User: The target is a DUF2218 domain-containing protein from Alphaproteobacteria: MLKFSADVQTTSASKYLQQLCKHFAHKVTVDYTPEEARVQFPPGRCLMLADTETLRFHCQADNEKAMPVIKDIIERHLVKFAWREELTFQWVNEIPAEAEEILLSPAFMTAPESNDQKEGAGEQAH
The starting design is a 66-residue minibinder: PPLDFAGMTLEEIIRTVDERNFGWRVAAAYYNFAKGEAKNASPEDQRLYRELAEYFLTLMDKFFDQ

Computed backbone of the complex, before any changes:
Amino acid sequence: MLKFSADVQTTSASKYLQQLCKHFAHKVTVDYTPEEARVQFPPGRCLMLADTETLRFHCQADNEKAMPVIKDIIERHLVKFAWREELTFQWVNEIPAEAEEILLSPAFMTAPESNDQKEGAGEQAH
Amino acid sequence: PPLDFAGMTLEEIIRTVDERNFGWRVAAAYYNFAKGEAKNASPEDQRLYRELAEYFLTLMDKFFDQ
Repeated sequence: MLKFSADVQTTSASKYLQQLCKHFAHKVTVDYTPEEARVQFPPGRCLMLADTETLRFHCQADNEKAMPVIKDIIERHLVKFAWREELTFQWVNEIPAEAEEILLSPAFMTAPESNDQKEGAGEQAH
Repeated sequence: PPLDFAGMTLEEIIRTVDERNFGWRVAAAYYNFAKGEAKNASPEDQRLYRELAEYFLTLMDKFFDQ
């Protein structure tokens, strides 16, 4: 199990988080709010956190081969949605303790409120 | 549904899978299957199933937007 994170500087973090989640929901289970997203990929997981200045990614992958696949999916879609600006990814092999607690929780996809997205991504992601 | 891949080479498996119009959901199912088998198989088959899991992982990446 590998853990990795990136902080992307942008004032459009919530917009990109929601665009990513709407797109990913066609293929995988996603629960999201404008500020927080939980994505269940077959080879791993991704927690996204958006504030006014930063879009943060905290990820887990099954192994060394799964990590670049998850990175590539995230990067190519974010670059596509963020066509008006140049974004920088600096992946590091660590996760802040509070984000790690959420990411590795057995309740990752059952978190209160964020899992009840009504007619949105959760039900349509299936 | 997954096929029994025991006794096949990686190339033979790839040829069989491509003939069935592979997509995201099938690639993900085969990834999970190969990953599970790699834990419990004989040493020779463990290598095959690890290589299969890596192959299906690349297909998942490829088919994510297809």
Where do they meet?

Model: Binder helices 2 and 3 cover a site of target helices and loops. The binder's W24, A28, Y31, L57 and M60 gather around target prolines P42 and P43, while its F64 sits among target F24, K27, F41, I73 and H77. Salt bridges join binder K35 to target D62, and binder D61 and D65 to target R76.

All structures and outcomes here are computed predictions, not assay measurements. Each mutant is made from and compared with the reference, the best design so far.

User: What is the expected binding outcome of A28->G?

Model: Probably diminished binding, so the reference stays. Alanine's methyl group rests on target P42, which glycine hardly reaches. Glycine may also make helix 2 less stable.

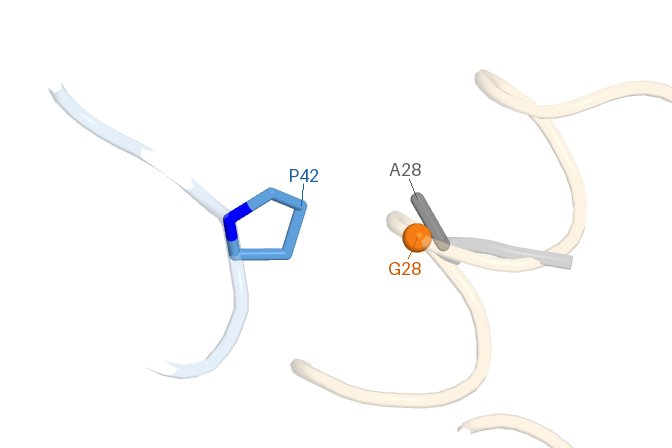
A28->G beside target P42, with the old side chain gray, the new one orange and target residues blue. Dashes in these pictures mark polar contacts in a single prediction; the text follows the consensus of the predictions, so the two can differ.

User: D61->S: gain, loss, or wash?

Model: A predicted gain, and this becomes the reference. Serine gives up the salt bridge to target R76 but keeps the backbone hydrogen bond to it and the contact with target V69. Aspartate lies close to target D72, so relief of like-charge repulsion plausibly outweighs the lost bridge.

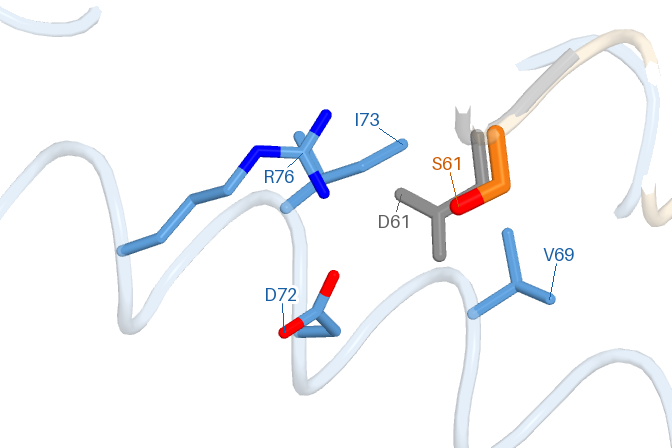
D61->S with target V69, D72, I73 and R76.

User: Is M60->L/F64->I likely to hurt the interaction?

Model: Yes, it is predicted to hurt, and is dropped. Leucine keeps methionine's contact with target P42 but not P43. Isoleucine still meets target F24, F41, I73 and H77, but loses the packing and backbone hydrogen bond with target K27. This mutant alone cannot apportion the blame.

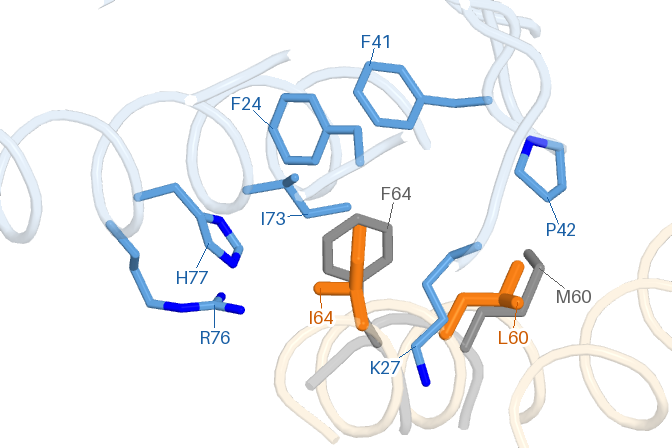
M60->L/F64->I with target F24, K27, F41, P42, I73 and H77.

User: What is expected of M60->L alone?

Model: Probably unchanged binding, so methionine stays. Leucine again touches target P42 without reaching P43. That contact seems dispensable, which points to F64->I as the harmful half of the previous pair.

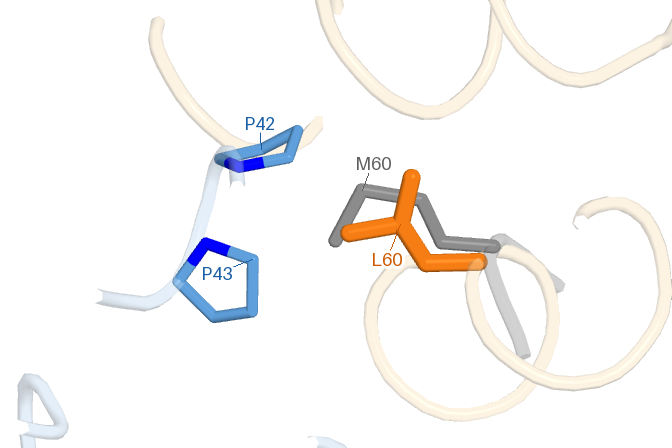
M60->L beside target P42 and P43.

User: Quick check on W24->F/L48->F/E51->I: gain, loss, or wash?

Model: A predicted wash, and none is kept. Phenylalanine covers target K27, V28 and P42 as tryptophan does, but lacks the ring NH that bonds to the K27 backbone. Binder positions 48 and 51 make no lasting target contact before or after.

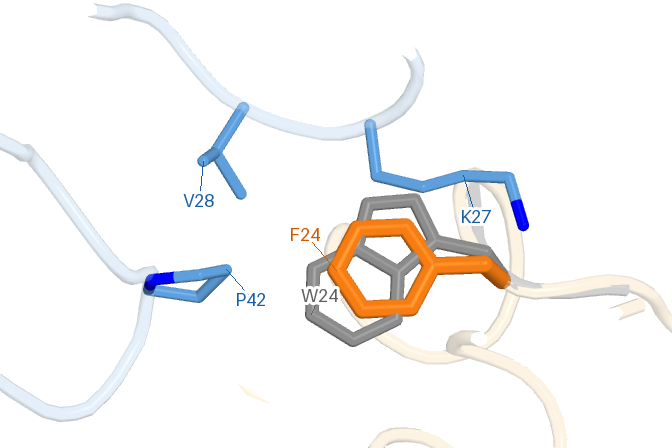
W24->F against target K27, V28 and P42.

User: Would F64->I by itself hurt?

Model: Yes, the predicted loss is large, so F64 stays. Isoleucine touches target K27 and I73, but loses target F24, F41 and H77 and the backbone bond to K27. A short, branched side chain apparently cannot fill this aromatic-lined pocket as a ring does. Why it retains more of the pocket alongside M60->L is unclear.

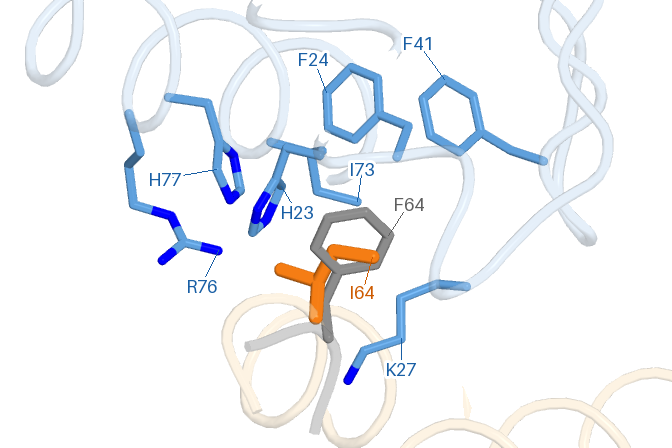
F64->I among target F24, K27, F41, I73 and H77.

User: What outcome is expected for Y55->T?

Model: Probably diminished binding, and it is discarded. Neither residue steadily touches the target, so contacts do not explain this. Threonine, branched close to the backbone, might support helix 3 less well.

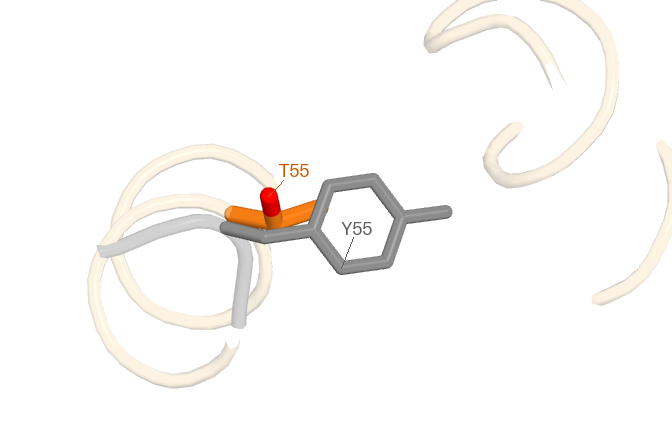
Y55->T, with no target residue near enough to draw.

User: M60->L/Q66->E: gain, loss, or wash?

Model: A computed wash, leaving the reference as it is. Leucine keeps target P42 and loses P43. At the binder's tip, glutamine's backbone hydrogen bond to target K27 gives way to a glancing contact, at no evident cost.

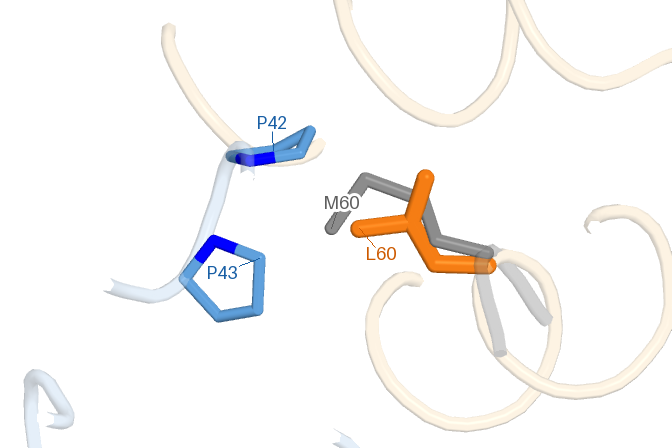
M60->L near target P42 and P43, with the old binder laid onto the new pose.

User: Is A28->K likely to hurt?

Model: Yes, weaker binding is predicted, so alanine stays. Lysine still rests on target P42, but binder Y31 loses its hydrogen bond to target D62. The long side chain may disturb its neighbor. With glycine also faring worse, alanine looks well sized for this spot.

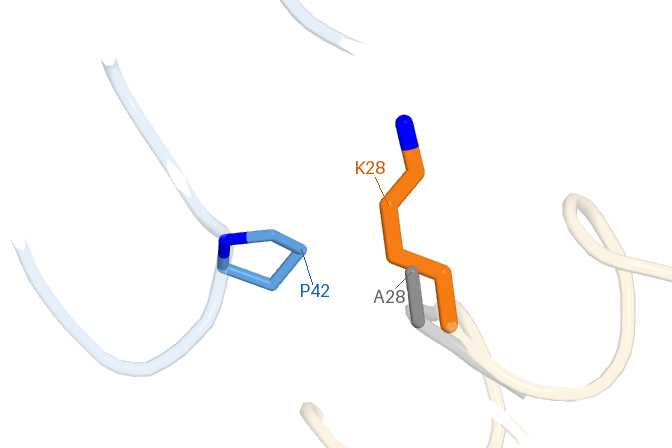
A28->K beside target P42.

User: What is the expected outcome of N32->D/L57->F?

Model: Probably greatly diminished binding, and both are dropped. In the reference, binder N32 grazes target P42, and binder L57 nestles among target P43, K65, A66 and V69. The mutant cannot be placed reliably, so its contacts are unknown. The ring may crowd leucine's niche, but the new charge could also matter.

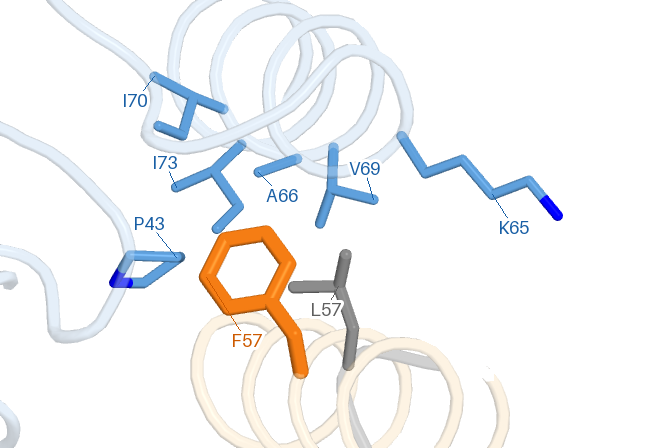
L57->F with target P43, K65, A66 and V69.

User: N32->W/S61->D/D65->Q: gain, loss, or wash?

Model: A large predicted loss, with no trustworthy bound arrangement, so the reference holds. Binder D65 normally forms a salt bridge with target R76 and hydrogen bonds with target H23 and H77. Neutralizing it, restoring an acid near target D72, and adding bulk beside target P42 could each contribute.

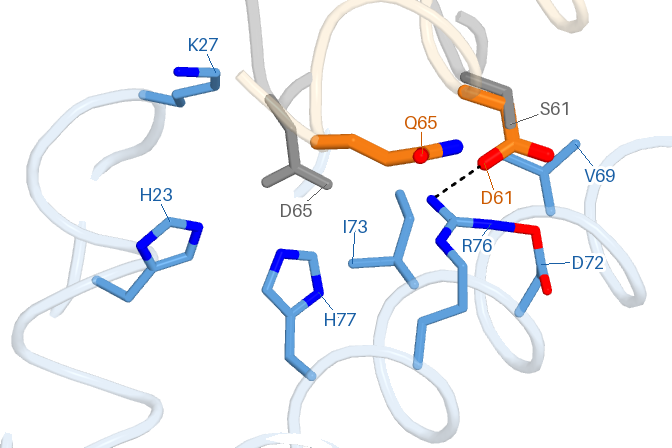
S61->D/D65->Q with target H23, V69, D72, R76 and H77.

User: Would E12->Q/N32->K hurt the interaction?

Model: No, it is predicted to stay about the same, and neither is kept. Binder position 12 has no steady target contact either way. Lysine leans on target P42 more than asparagine does, and binder K35 gains packing against target D62, without evident benefit.

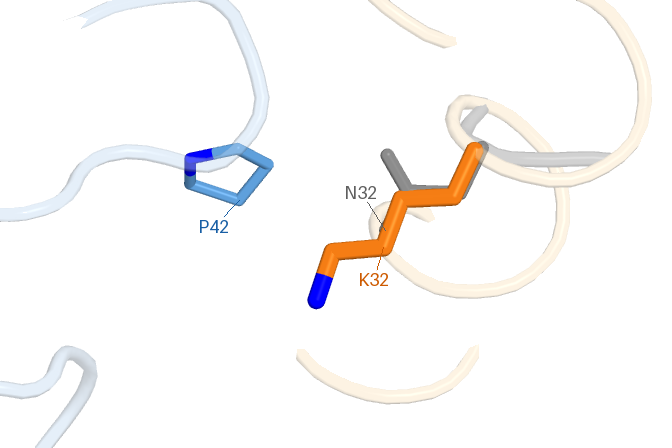
N32->K beside target P42.

User: What is expected of W24->F/A53->I?

Model: Probably improved binding, making this the reference. Phenylalanine keeps the packing on target K27, V28 and P42 without tryptophan's hydrogen bond, and isoleucine brushes target N63 where alanine has no steady contact. Elsewhere, binder Y31 gains a hydrogen bond to target N63, binder E54 a salt bridge to target K65, and binder S61 a further hydrogen bond to target R76. The binder may settle differently, but neither substitution is tested alone, so neither gets the credit.

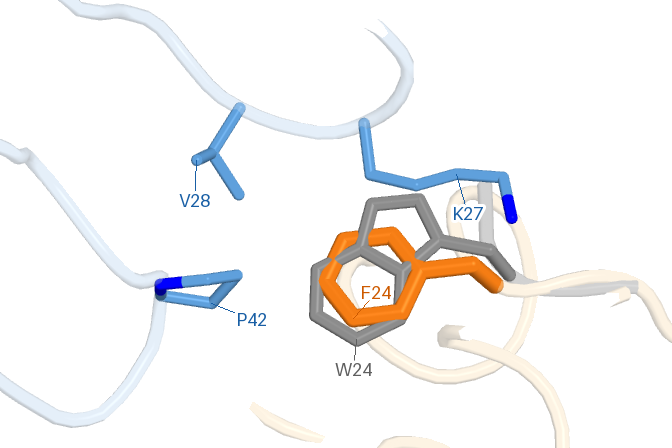
W24->F with target K27, V28 and P42.

User: K39->E/M60->L: gain, loss, or wash?

Model: An expected wash, so neither carries forward. Binder position 39 makes no lasting target contact with either charge, and leucine once more holds target P42 while releasing P43.

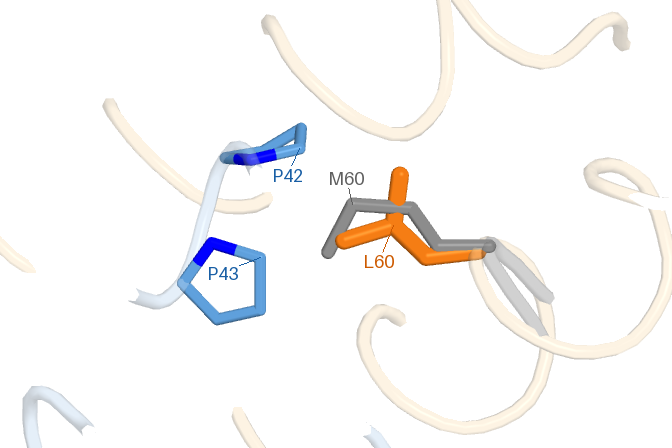
M60->L next to target P42 and P43.

User: Is F24->D/L57->W/D65->Y likely to hurt?

Model: Yes, severely in the prediction, and it is discarded. No dependable complex emerges, so the reasons are inferred. Aspartate replaces a ring lying on target K27, V28 and P42, tryptophan may overfill the space by target P43, K65 and A66, and tyrosine cannot form the salt bridge with target R76.

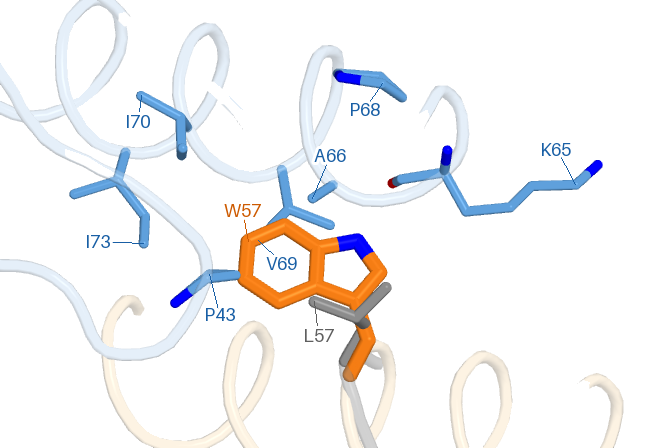
L57->W near target P43, K65, A66 and V69, with the mutant laid onto the earlier design's pose.

User: What is the expected outcome of L10->Q/A38->Y/F64->I?

Model: Probably diminished binding, so the reference stands. Binder positions 10 and 38 have no steady target contact before or after. Isoleucine keeps much of the pocket but loses target H77, and its backbone bond moves from target K27 to H23. Binder Q66 also loses its backbone bond to target K27. Given its effect alone, F64->I is the likeliest cause.

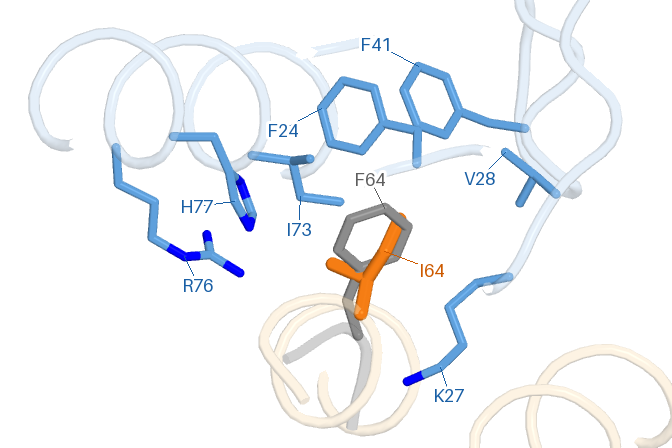
F64->I amid target F24, K27, F41, I73 and H77.

User: Y31->L/S61->T: gain, loss, or wash?

Model: A large predicted loss, and both are dropped. The mutant's placement is too uncertain to read contacts from. Tyrosine lies on target P42 and P43 and hydrogen-bonds to target D62 and N63, bonds a leucine side chain cannot make. Threonine's extra methyl might also disturb serine's bonding site at target R76.

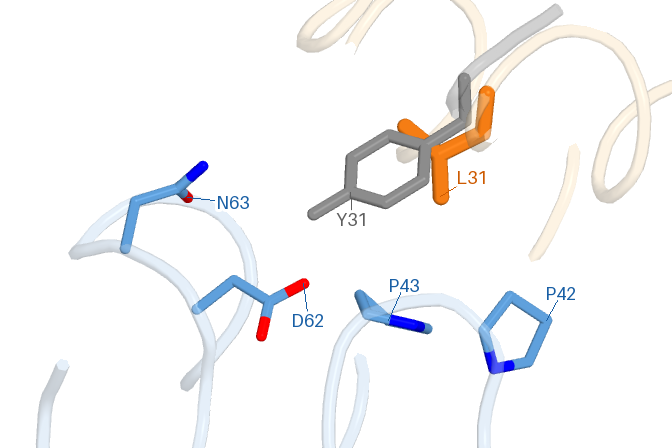
Y31->L with target P42, P43, D62 and N63.

User: Would Q66->E alone hurt?

Model: No, predicted binding stays about the same, and glutamine remains. Here glutamate preserves the backbone bond to target K27. Binder D65 gains packing on target H77, while binder F63 loses a backbone bond to target K27. The added charge seems to offer little.

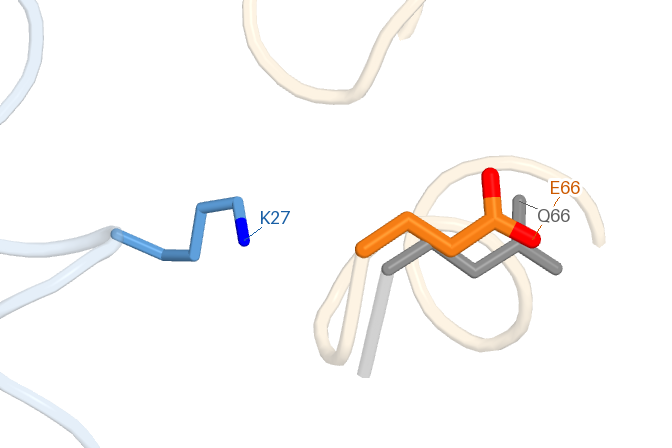
Q66->E beside target K27.

User: What is expected of V26->E/K35->V/M60->L?

Model: Probably improved binding, and it becomes the reference. Binder position 26 still has no steady target contact. Valine trades lysine's salt bridge with target D62 for a light touch on target N63, and leucine keeps target P42 but not P43. Binder S61 now meets target I73. Binder F64 gains packing on target V28, loses it on target H77, and shifts its backbone bond from target K27 to H23. Since M60->L alone is neutral in an earlier reference, the gain may come from the other substitutions or the combination.

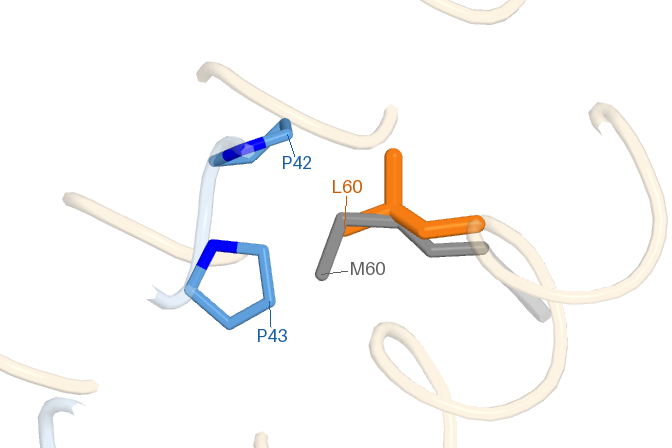
M60->L against target P42 and P43.

User: Which design is best overall?

Model: That reference, carrying W24->F/V26->E/K35->V/A53->I/M60->L/D61->S. It is predicted to bind far better than the start, with a confidently modelled interface.
Its sequence is: PPLDFAGMTLEEIIRTVDERNFGFREAAAYYNFAVGEAKNASPEDQRLYRELIEYFLTLLSKFFDQ

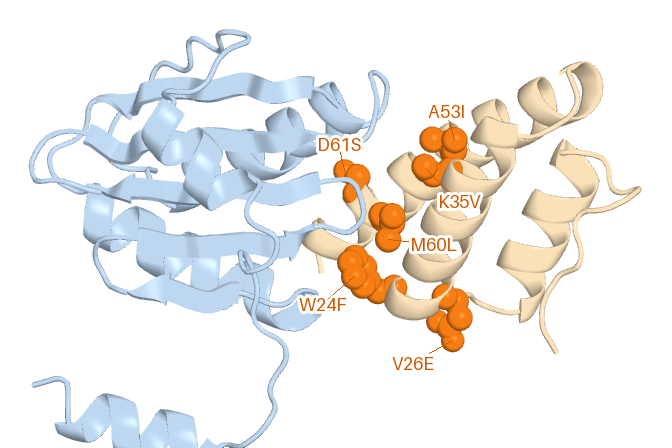
The whole final complex, with the target pale blue, the binder pale orange and side chains that differ from the start as orange spheres.

User: What does this target want from a binder?

Model: The predictions most clearly favor phenylalanine at binder position 64, filling the pocket of target F24, K27, F41 and I73. Around target P42 and P43, they favor a binder with alanine at 28 and methionine or leucine at 60. An aromatic ring at 24, leucine at 57 and a hydrogen-bonding tyrosine at 31 also appear preferred, though that evidence comes from combined substitutions.

Near target D72 and R76, they favor small, neutral serine at binder position 61. The best design also pairs binder D65 with target R76 and binder E54 with target K65, while doing without a salt bridge to target D62.

On the binder, they disfavor isoleucine at 64, glycine or lysine at 28, aspartate at 61 and threonine at 55. Less certainly, they argue against large rings at 57 and against removing the charge at 65.